The target is a bacterial cysteine methyltransferase.

Target sequence: MDRAQFYKEVYSITKEIPYGNVFTYGKIAQLIGNPQYSRMVGQALSYAPKEEDLPCHRVVNSQGRLVPSWQKQKELLEKEGITFKRNGCVNMSKHLWDITGSLTSTIGISPTSATWQ

Starting nanobody, numbered sequentially along the chain: QVQLVESGGALVQPGGSLRLSCAASGFTSGVILARWYRQAPGKEREWVAYIGISPSNTSYEDSVKGRFTISRDDARNTVYLQMNSLKPEDTAVYYCAKSFLGPDGSVYTSWGQGTQVTVSS

The predicted pose of the binder on its target:
């Protein structure tokens, strides 16, 4: 996969994270079809074009841990109503984007059980 | 595994238009996002267009912006690529790829076999 294409896909997915929700590096990598590339997702977000005004602050690790060197990230998330556990991680059970719910509400399609594979 | 079938590829003159379709069989829901790729002879496969969960969240490779439009019809389980103002350099096999949410909560990506687009006088 070309690096420029991977970056564009990371940015396109990041745009979809709703206000008041978070998503993870690993889940973005999974949506791109390369679940092993979660570190490359982090690299892509660090180079996000400033003019795109992407909600990069909504991307956290699987435990809800913020970027340690990004002091403003917590403030941005709190303005959106996101709550944190005592250890400083996002309350993922409340705020993790349920992509299934977005499919249902956006396009009226419910996931169904199907025989795959 | 979901099977994808591309259709709509043809021989057209420069400046012409085509609409490609990518239909999925085996279920009616679970499509998260979709992409079109193309591969010209002797070249690497390149990304052309992306459509996300929100139908308005689209992205395009620079050389096709303004000429190509990706869309989705989830009731028909089909993704389209409308190609206008076609140029000889658009000649390629066009592939769709769809990412689906499986019953176990995993994300799967399926590819079609491709449809040939030839733009020539």
């Amino acid at each position: 996969m070309d690096r420029a294409q991977f970056y564009k896909e990371v940015y396109s997915i990041t745009k979809e994270i709703p206000y008041g929700n978070v998503f993870t590096y690993g889940k973005i990598a999974q949506l791109i079809g390369n679940p092993q590339y979660s570190r490359m997702v982090g690299q892509a977000l660090s180079y996000a074009p400033k003019e795109e005004d992407l909600p990069c602050h909504r991307v956290v690790n699987s435990q809800g841990r913020l970027v340690p060197s990004w002091q403003k990230q917590k403030e941005l998330l709190e303005k959106e109503g996101i709550t944190f556990k005592r250890n400083g991680c996002v309350n993922m059970s409340k705020h993790l984007w349920d992509i299934t719910g977005s499919l249902t509400s956006t396009i009226g399609i419910s996931p169904t059980s199907a025989t795959w594979q | 595994q979901v099977q994808l079938v591309e259709s709509g590829g043809a021989l057209v003159q420069p400046g012409g238009s085509l609409r490609l379709s990518c239909a999925a069989s085996g279920f009616t829901s679970g499509v998260i996002l979709a992409r079109w790729y193309r591969q010209a002879p002797g070249k690497e496969r390149e990304w052309v267009a992306y459509i996300g969960i929100s139908p308005s969240n689209t992205s395009y490779e620079d050389s096709v912006k303004g000429r190509f439009t990706i869309s989705r019809d989830d009731a028909r389980n089909t993704v389209y690529l409308q190609m206008n103002s076609l140029k000889p350099e658009d000649t390629a096999v066009y592939y769709c790829a769809k990412s689906f949410l499986g019953p176990d909560g995993s994300v799967y990506t399926s590819w079609g076999q491709g449809t040939q687009v030839t733009v020539s006088s």

All structures and effects on binding described here are a model's predictions, not measurements.

The first candidate, Gly102→Phe in CDR3, gives predicted affinity on a par with its parent, the starting design. The glycine only grazes target Trp116, and the phenylalanine ring finds no lasting partner. The edit is not kept.

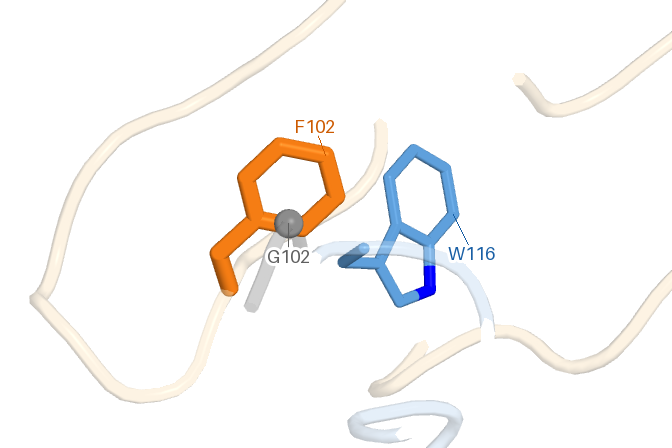
Gly102→Phe near target Trp116, with the old side chain in gray, the new one in orange and target residues in blue. Here and below, any dashes link polar atoms that lie close in one sampled model; the description keeps to bonds found in a majority of the models.

In the Val107→Ser variant, modelled recognition of the target is about equal to the parent's. This CDR3 valine rests against target Gln30 and Leu31. Serine loses Leu31 but stays against Gln30 and hydrogen-bonds to its backbone, apparently an even trade. The parent stays.

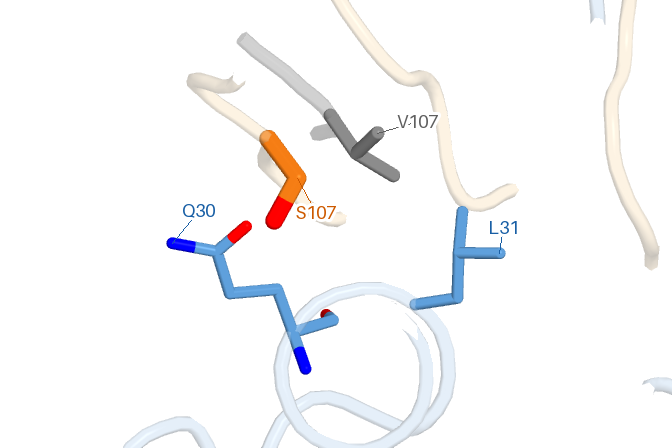
Val107→Ser beside target Gln30 and Leu31.

Ser29→Leu in CDR1 with Gly102→Glu is predicted to leave the interface about as strong. Binder Ser29 contacts target Ile109 and hydrogen-bonds to the Ser110 backbone, whereas leucine merely brushes target Ile107. The glutamate holds no contact. The serine's interactions seem dispensable, and neither edit is kept.

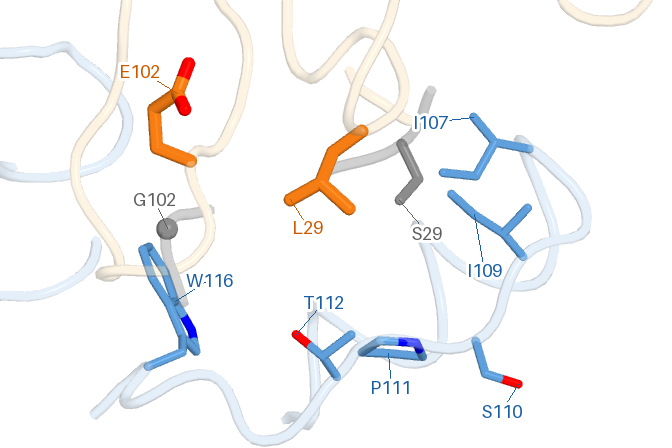
Ser29→Leu and Gly102→Glu with target Ile107, Ile109, Ser110 and Trp116.

Ser59→Asp, Gly102→Ile and Ser106→Phe together yield parity in predicted affinity. In CDR2, aspartate gives up the serine's hydrogen bond to target Ser12. The larger CDR3 residues only skim target Trp116 and Gln30, as their predecessors do. The parent is unchanged.

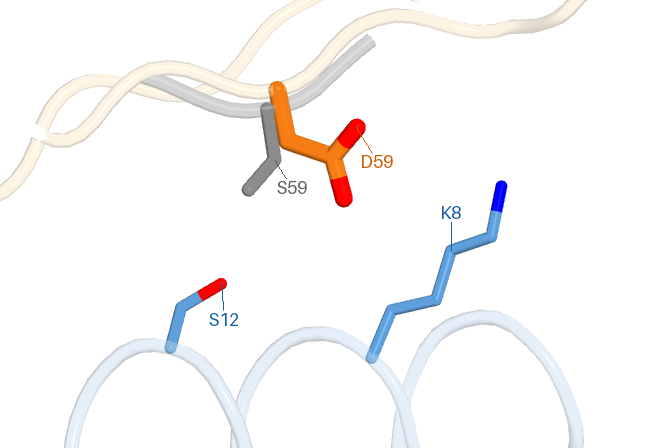
Ser59→Asp near target Lys8 and Ser12.

With Ser29→Phe, Ile53→Met and Val107→Ala, computed recognition roughly matches the parent's. In CDR2, methionine retains the isoleucine's hydrophobic partners, target Trp97, Ile99 and Leu103, and neighboring binder Ser54 gains a hydrogen bond to target Glu16. This may offset the contact lost at binder positions 29 and 107. None is carried forward.

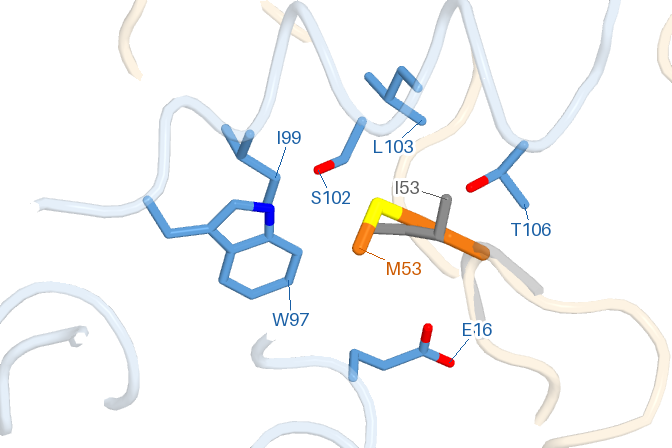
Ile53→Met among target Glu16, Trp97, Ile99 and Leu103.

Phe27→Ile, Ser29→Leu and Gly52→Lys are predicted to weaken the interface greatly and are dropped. In the parent, Phe27 lies against target Trp116 and Gly52 just reaches target Glu16. The candidate cannot be placed reliably, so no contacts explain the loss. Lysine may crowd the glycine's position, but that edit is not isolated.

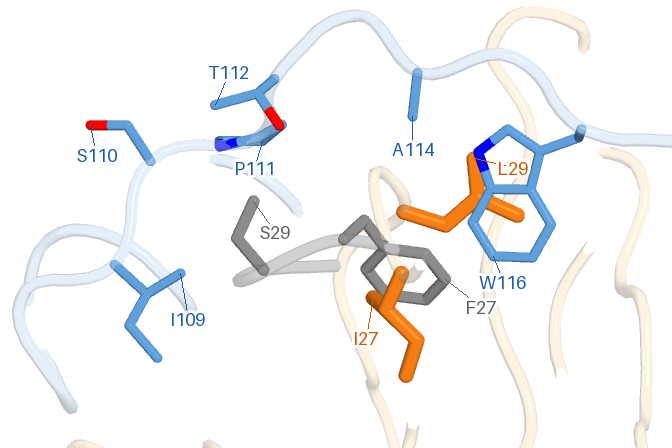
Ser29→Leu and Phe27→Ile laid onto the parent's pose, near target Ile109, Ser110 and Trp116.

Ser29→Asn, Arg35→Gly and Gly52→Leu bring a large loss in predicted affinity, with no dependable binding mode. Glycine cannot supply the arginine's salt bridge to target Glu9 or its hydrogen bonds to the target backbone at Leu31 and Ile32. That loss, or added bulk at binder position 52 again, could be responsible. The parent stays.

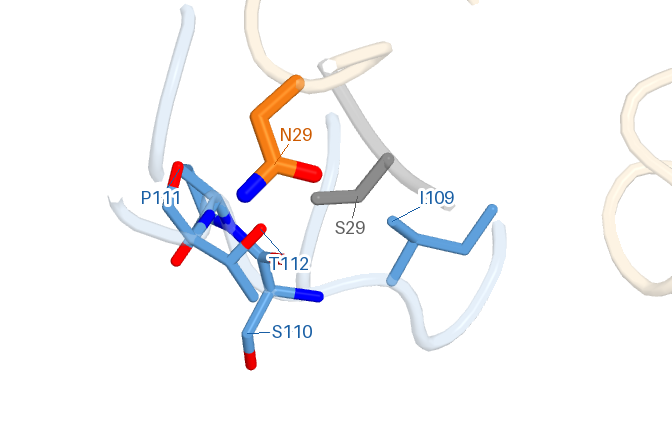
Ser29→Asn superimposed on the parent's pose, near target Ile109 and Ser110.

In the Thr109→Glu variant, predicted recognition improves over the parent. The CDR3 threonine grazes target Gly33, and glutamate has no stable contact, so local interactions do not explain the gain. The binder shifts: its Leu101 meets target Leu103 while its Leu33 leaves target Ile13. This candidate becomes the parent.

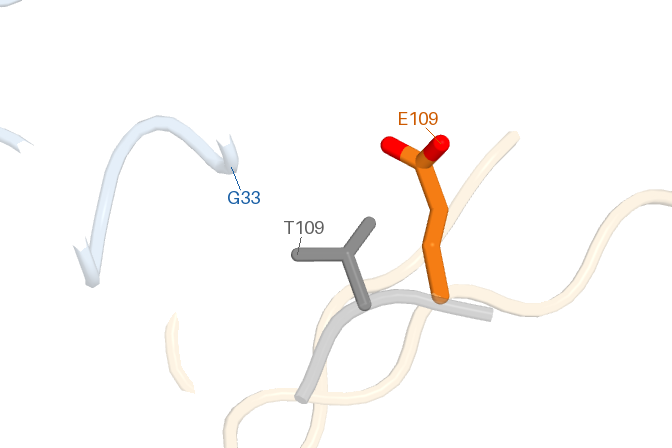
Thr109→Glu near target Gly33.

Val31→Trp with Ser59→Arg weakens the modelled interface. Tryptophan scarcely reaches the target, while arginine keeps the hydrogen bond to target Ser12, engages Lys8 and forms a salt bridge with Glu52. However, the pose moves, and binder Tyr60 and Asp62 lose their bonds to target Lys8, which may outweigh the additions. Both edits are dropped.

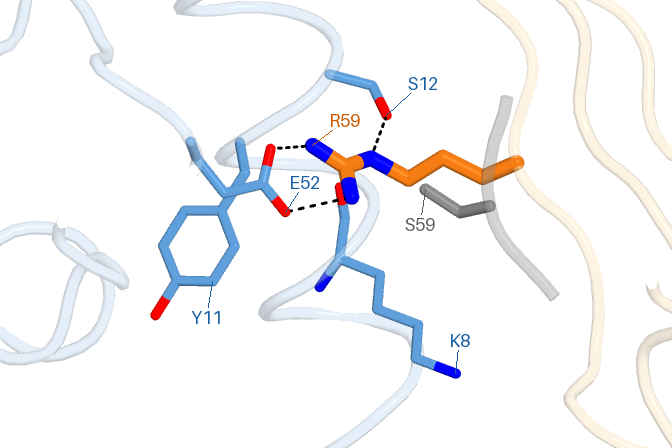
Ser59→Arg with target Lys8, Ser12 and Glu52.

Leu33→Arg with Ala34→Met causes a steep loss in predicted affinity and leaves the binder's placement uncertain. The parent's Leu33 lightly touches target Leu31, and its Ala34 has no steady target partner. A charge beside this hydrophobic surface is a plausible cause, although the methionine could contribute. Neither is kept.

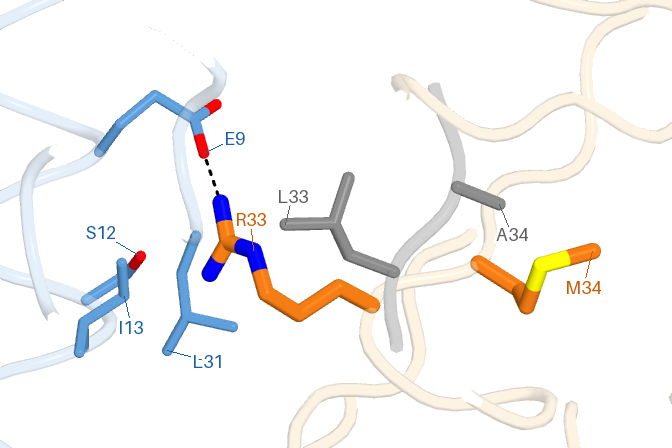
Leu33→Arg and Ala34→Met with target Glu9, Ser12, Ile13 and Leu31.

With Ser29→Phe and Ile53→Phe, expected recognition is about level with the parent's. Binder Phe29 reaches target Trp116, and the ring at position 53 adds packing against target Glu16 and Leu31 and against Ile99. Binder Leu101 loses target Trp116. The broader contact brings no clear advantage, and the parent stays.

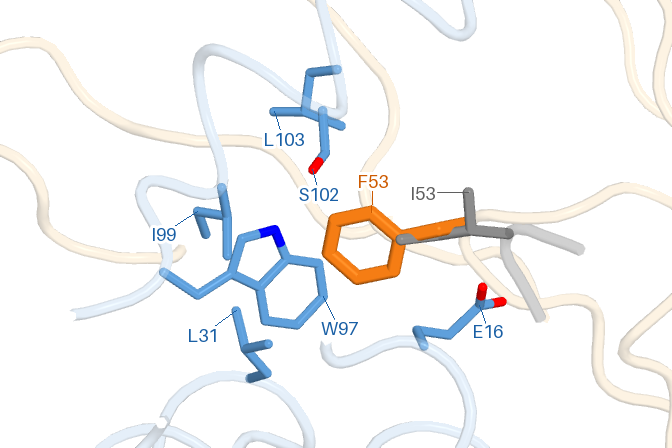
Ile53→Phe among target Glu16, Leu31, Trp97, Ile99 and Leu103.

Leu33→Phe, Ser99→Arg and Val107→Leu are predicted to strengthen the interface. Phenylalanine settles against target Leu31, which leucine only brushed. In CDR3, arginine hydrogen-bonds to the target backbone at Gln30 and Leu31, where serine made no lasting contact, and Leu107 keeps the valine's partners. The longer side chains may fill this region better, though their shares cannot be separated. All three enter the parent.

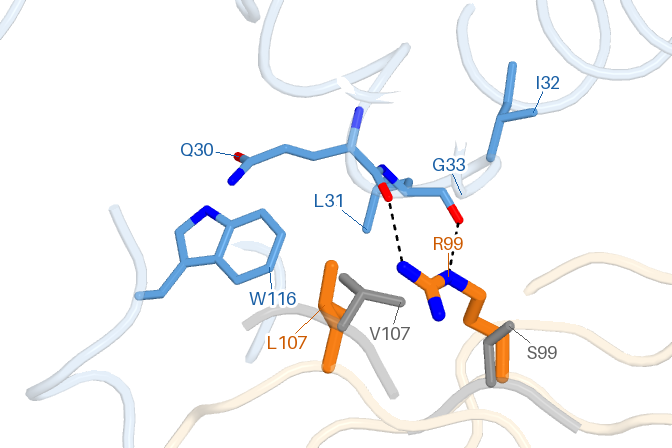
Val107→Leu and Ser99→Arg with target Gln30, Leu31 and Trp116.

Phe100→Tyr with Leu101→Ile gives a gain in predicted affinity. Neither aromatic residue holds a target contact, and the isoleucine lies against target Thr100 in place of Leu103 and Trp116. These contacts do not readily explain the gain. Both CDR3 edits are carried forward.

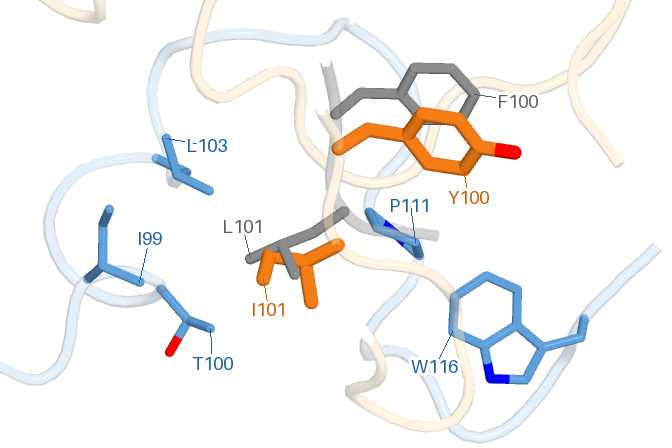
Leu101→Ile and Phe100→Tyr near target Thr100, Leu103 and Trp116.

In the Phe33→Val variant, predicted recognition is far poorer than in the parent, and no reliable pose emerges. The edit removes the ring resting on target Leu31. Since leucine supports a pose in earlier parents, valine is probably too short to reach this hydrophobic surface. Phenylalanine stays.

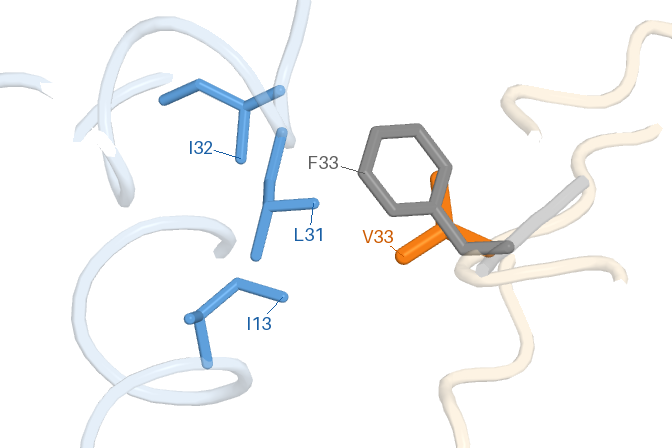
Phe33→Val with target Ile13, Leu31 and Ile32.

Ile101→Leu, Gly102→Leu and Leu107→Val weaken the computed interface. Binder Leu101 exchanges target Thr100 for Leu31, Leu103 and Trp116, position 102 remains unengaged, and the valine loses target Gln30. Binder Arg99 gains bonds to target Glu9 and the Ile32 backbone, but binder Arg35 loses that backbone bond and Phe33 leaves target Leu31. The rearrangement may be the cost, and the edits are dropped.

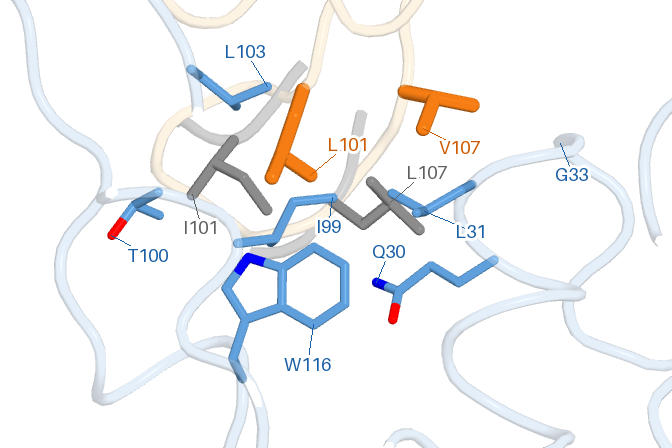
Ile101→Leu and Leu107→Val with target Gln30, Leu31, Thr100 and Leu103.

Ile32→Leu, Tyr100→Phe and Leu107→Val produce a large loss in predicted affinity, although contacts at the edited positions are unchanged. Binder Arg99 again takes over the bond from Arg35 to the target Ile32 backbone. Binder Phe33 moves from target Leu31 to Ile13, and binder Tyr50 leaves target Glu9. The effect seems indirect, and its size is unexplained. The parent stays.

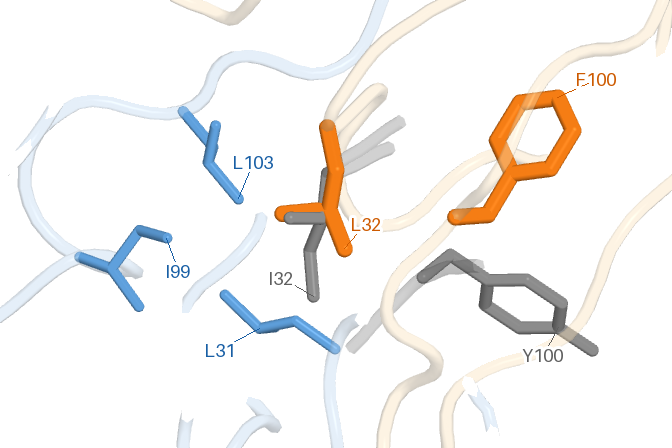
Ile32→Leu and Tyr100→Phe with target Leu31, Ile99 and Leu103.

With Ser54→Tyr and Asn57→Arg, modelled recognition is much poorer, and the binder has no trustworthy placement. Both original CDR2 residues hydrogen-bond to target Glu16, and the asparagine also bonds to target Ser12. Bulkier replacements probably disrupt this close polar network, even though arginine complements the glutamate's charge. Neither is kept.

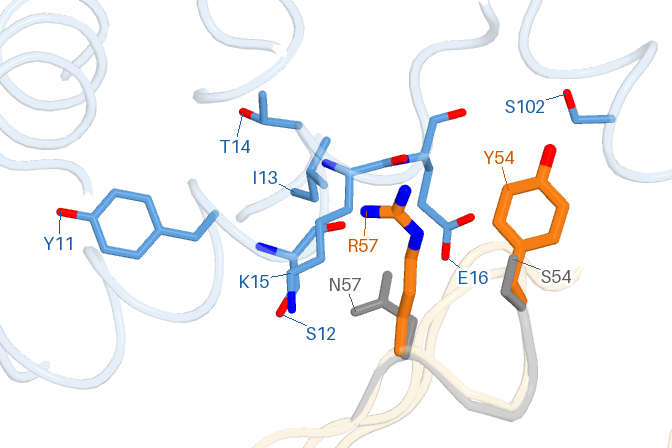
Asn57→Arg and Ser54→Tyr laid onto the parent's pose, near target Ser12, Lys15 and Glu16.

Ser29→Arg with Arg35→Phe is predicted to weaken the interface. The new arginine makes only glancing contacts. Phenylalanine still lies against target Glu9 but can form neither the salt bridge nor the hydrogen bond to the target Ile32 backbone, a likely source of the loss. The pose also shifts, breaking the bond between binder Ser59 and target Ser12. The parent stays.

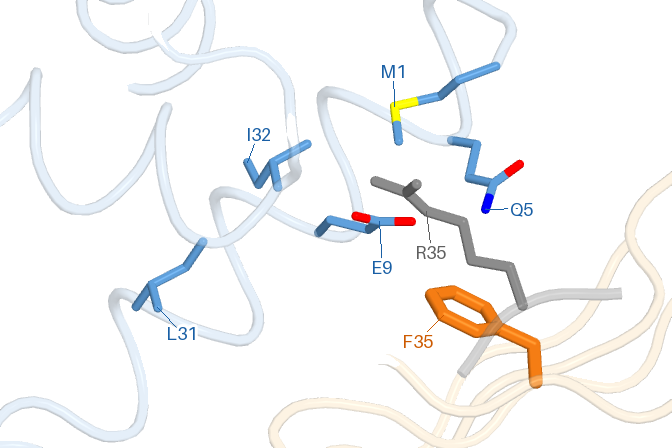
Arg35→Phe with target Gln5, Glu9, Leu31 and Ile32.

Ala34→Glu with Ser56→Gly yields a gain in predicted affinity. Neither position holds a target contact before or after, so the benefit presumably comes through the accompanying change in pose. Binder Phe27 reaches target Gly108, binder Ile32 meets target Leu31, and binder Phe33 trades target Leu31 for Glu9. Binder Ile53 loses its backbone bond to target Glu16. Both edits are kept.

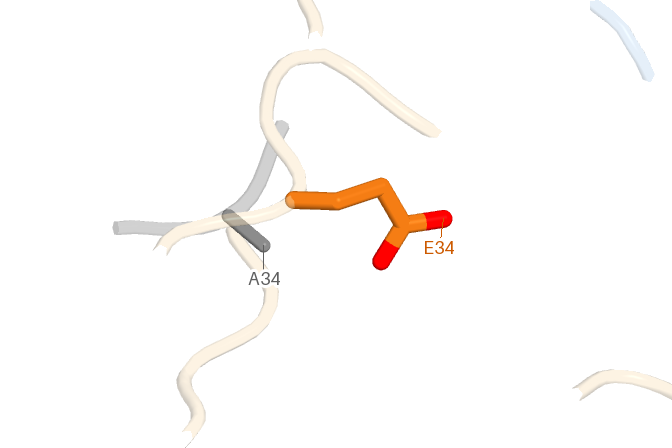
Ala34→Glu, with no target residue near enough to be drawn.

This last candidate is the best overall, with a confidently modelled interface and predicted binding far better than the starting design's. It carries Leu33→Phe, Ala34→Glu, Ser56→Gly, Ser99→Arg, Phe100→Tyr, Leu101→Ile, Val107→Leu and Thr109→Glu.

Final sequence: QVQLVESGGALVQPGGSLRLSCAASGFTSGVIFERWYRQAPGKEREWVAYIGISPGNTSYEDSVKGRFTISRDDARNTVYLQMNSLKPEDTAVYYCAKRYIGPDGSLYESWGQGTQVTVSS

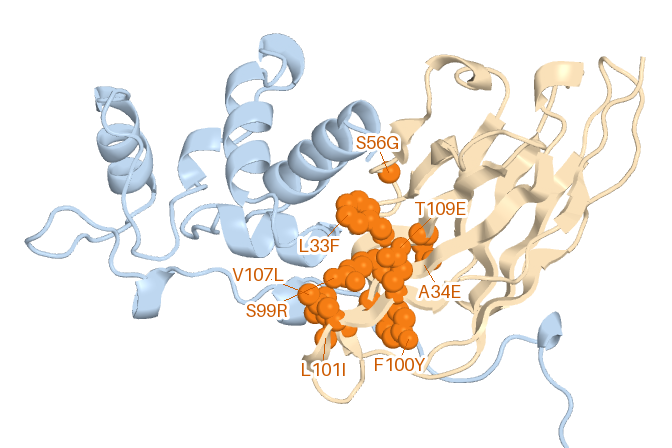
The final complex, with the target in pale blue, the binder in pale orange and side chains that differ from the start as orange spheres.

The predictions favor a binder that combines hydrophobic packing with closely fitted polar contacts. Binder position 33 calls for a large hydrophobic side chain, with phenylalanine finally lying against target Glu9, Ser12, Ile13 and Ile32. Binder Ile32, Ile53, Ile101 and Leu107 cover the surface formed by target Leu31, Ile99 and Leu103, and position 53 also tolerates methionine or phenylalanine. Binder Tyr37, Trp47 and Tyr50 sit against the target helix from Gln5 to Ser12, though no edit tests them.

On the polar side, the favored binder residues are Arg35 opposite target Glu9, Arg99 along the target backbone at Gln30 and Leu31, and compact hydrogen-bonding Ser54 and Asn57 at target Glu16. Binder Glu109, and Glu34 together with Gly56, appear to help indirectly.

The predictions disfavor valine at binder position 33, as well as combinations that put a charge there, remove Arg35, enlarge Gly52, or enlarge Ser54 and Asn57. Edits at binder positions 29 and 102 show no benefit, and added contacts alone do not ensure better predicted binding.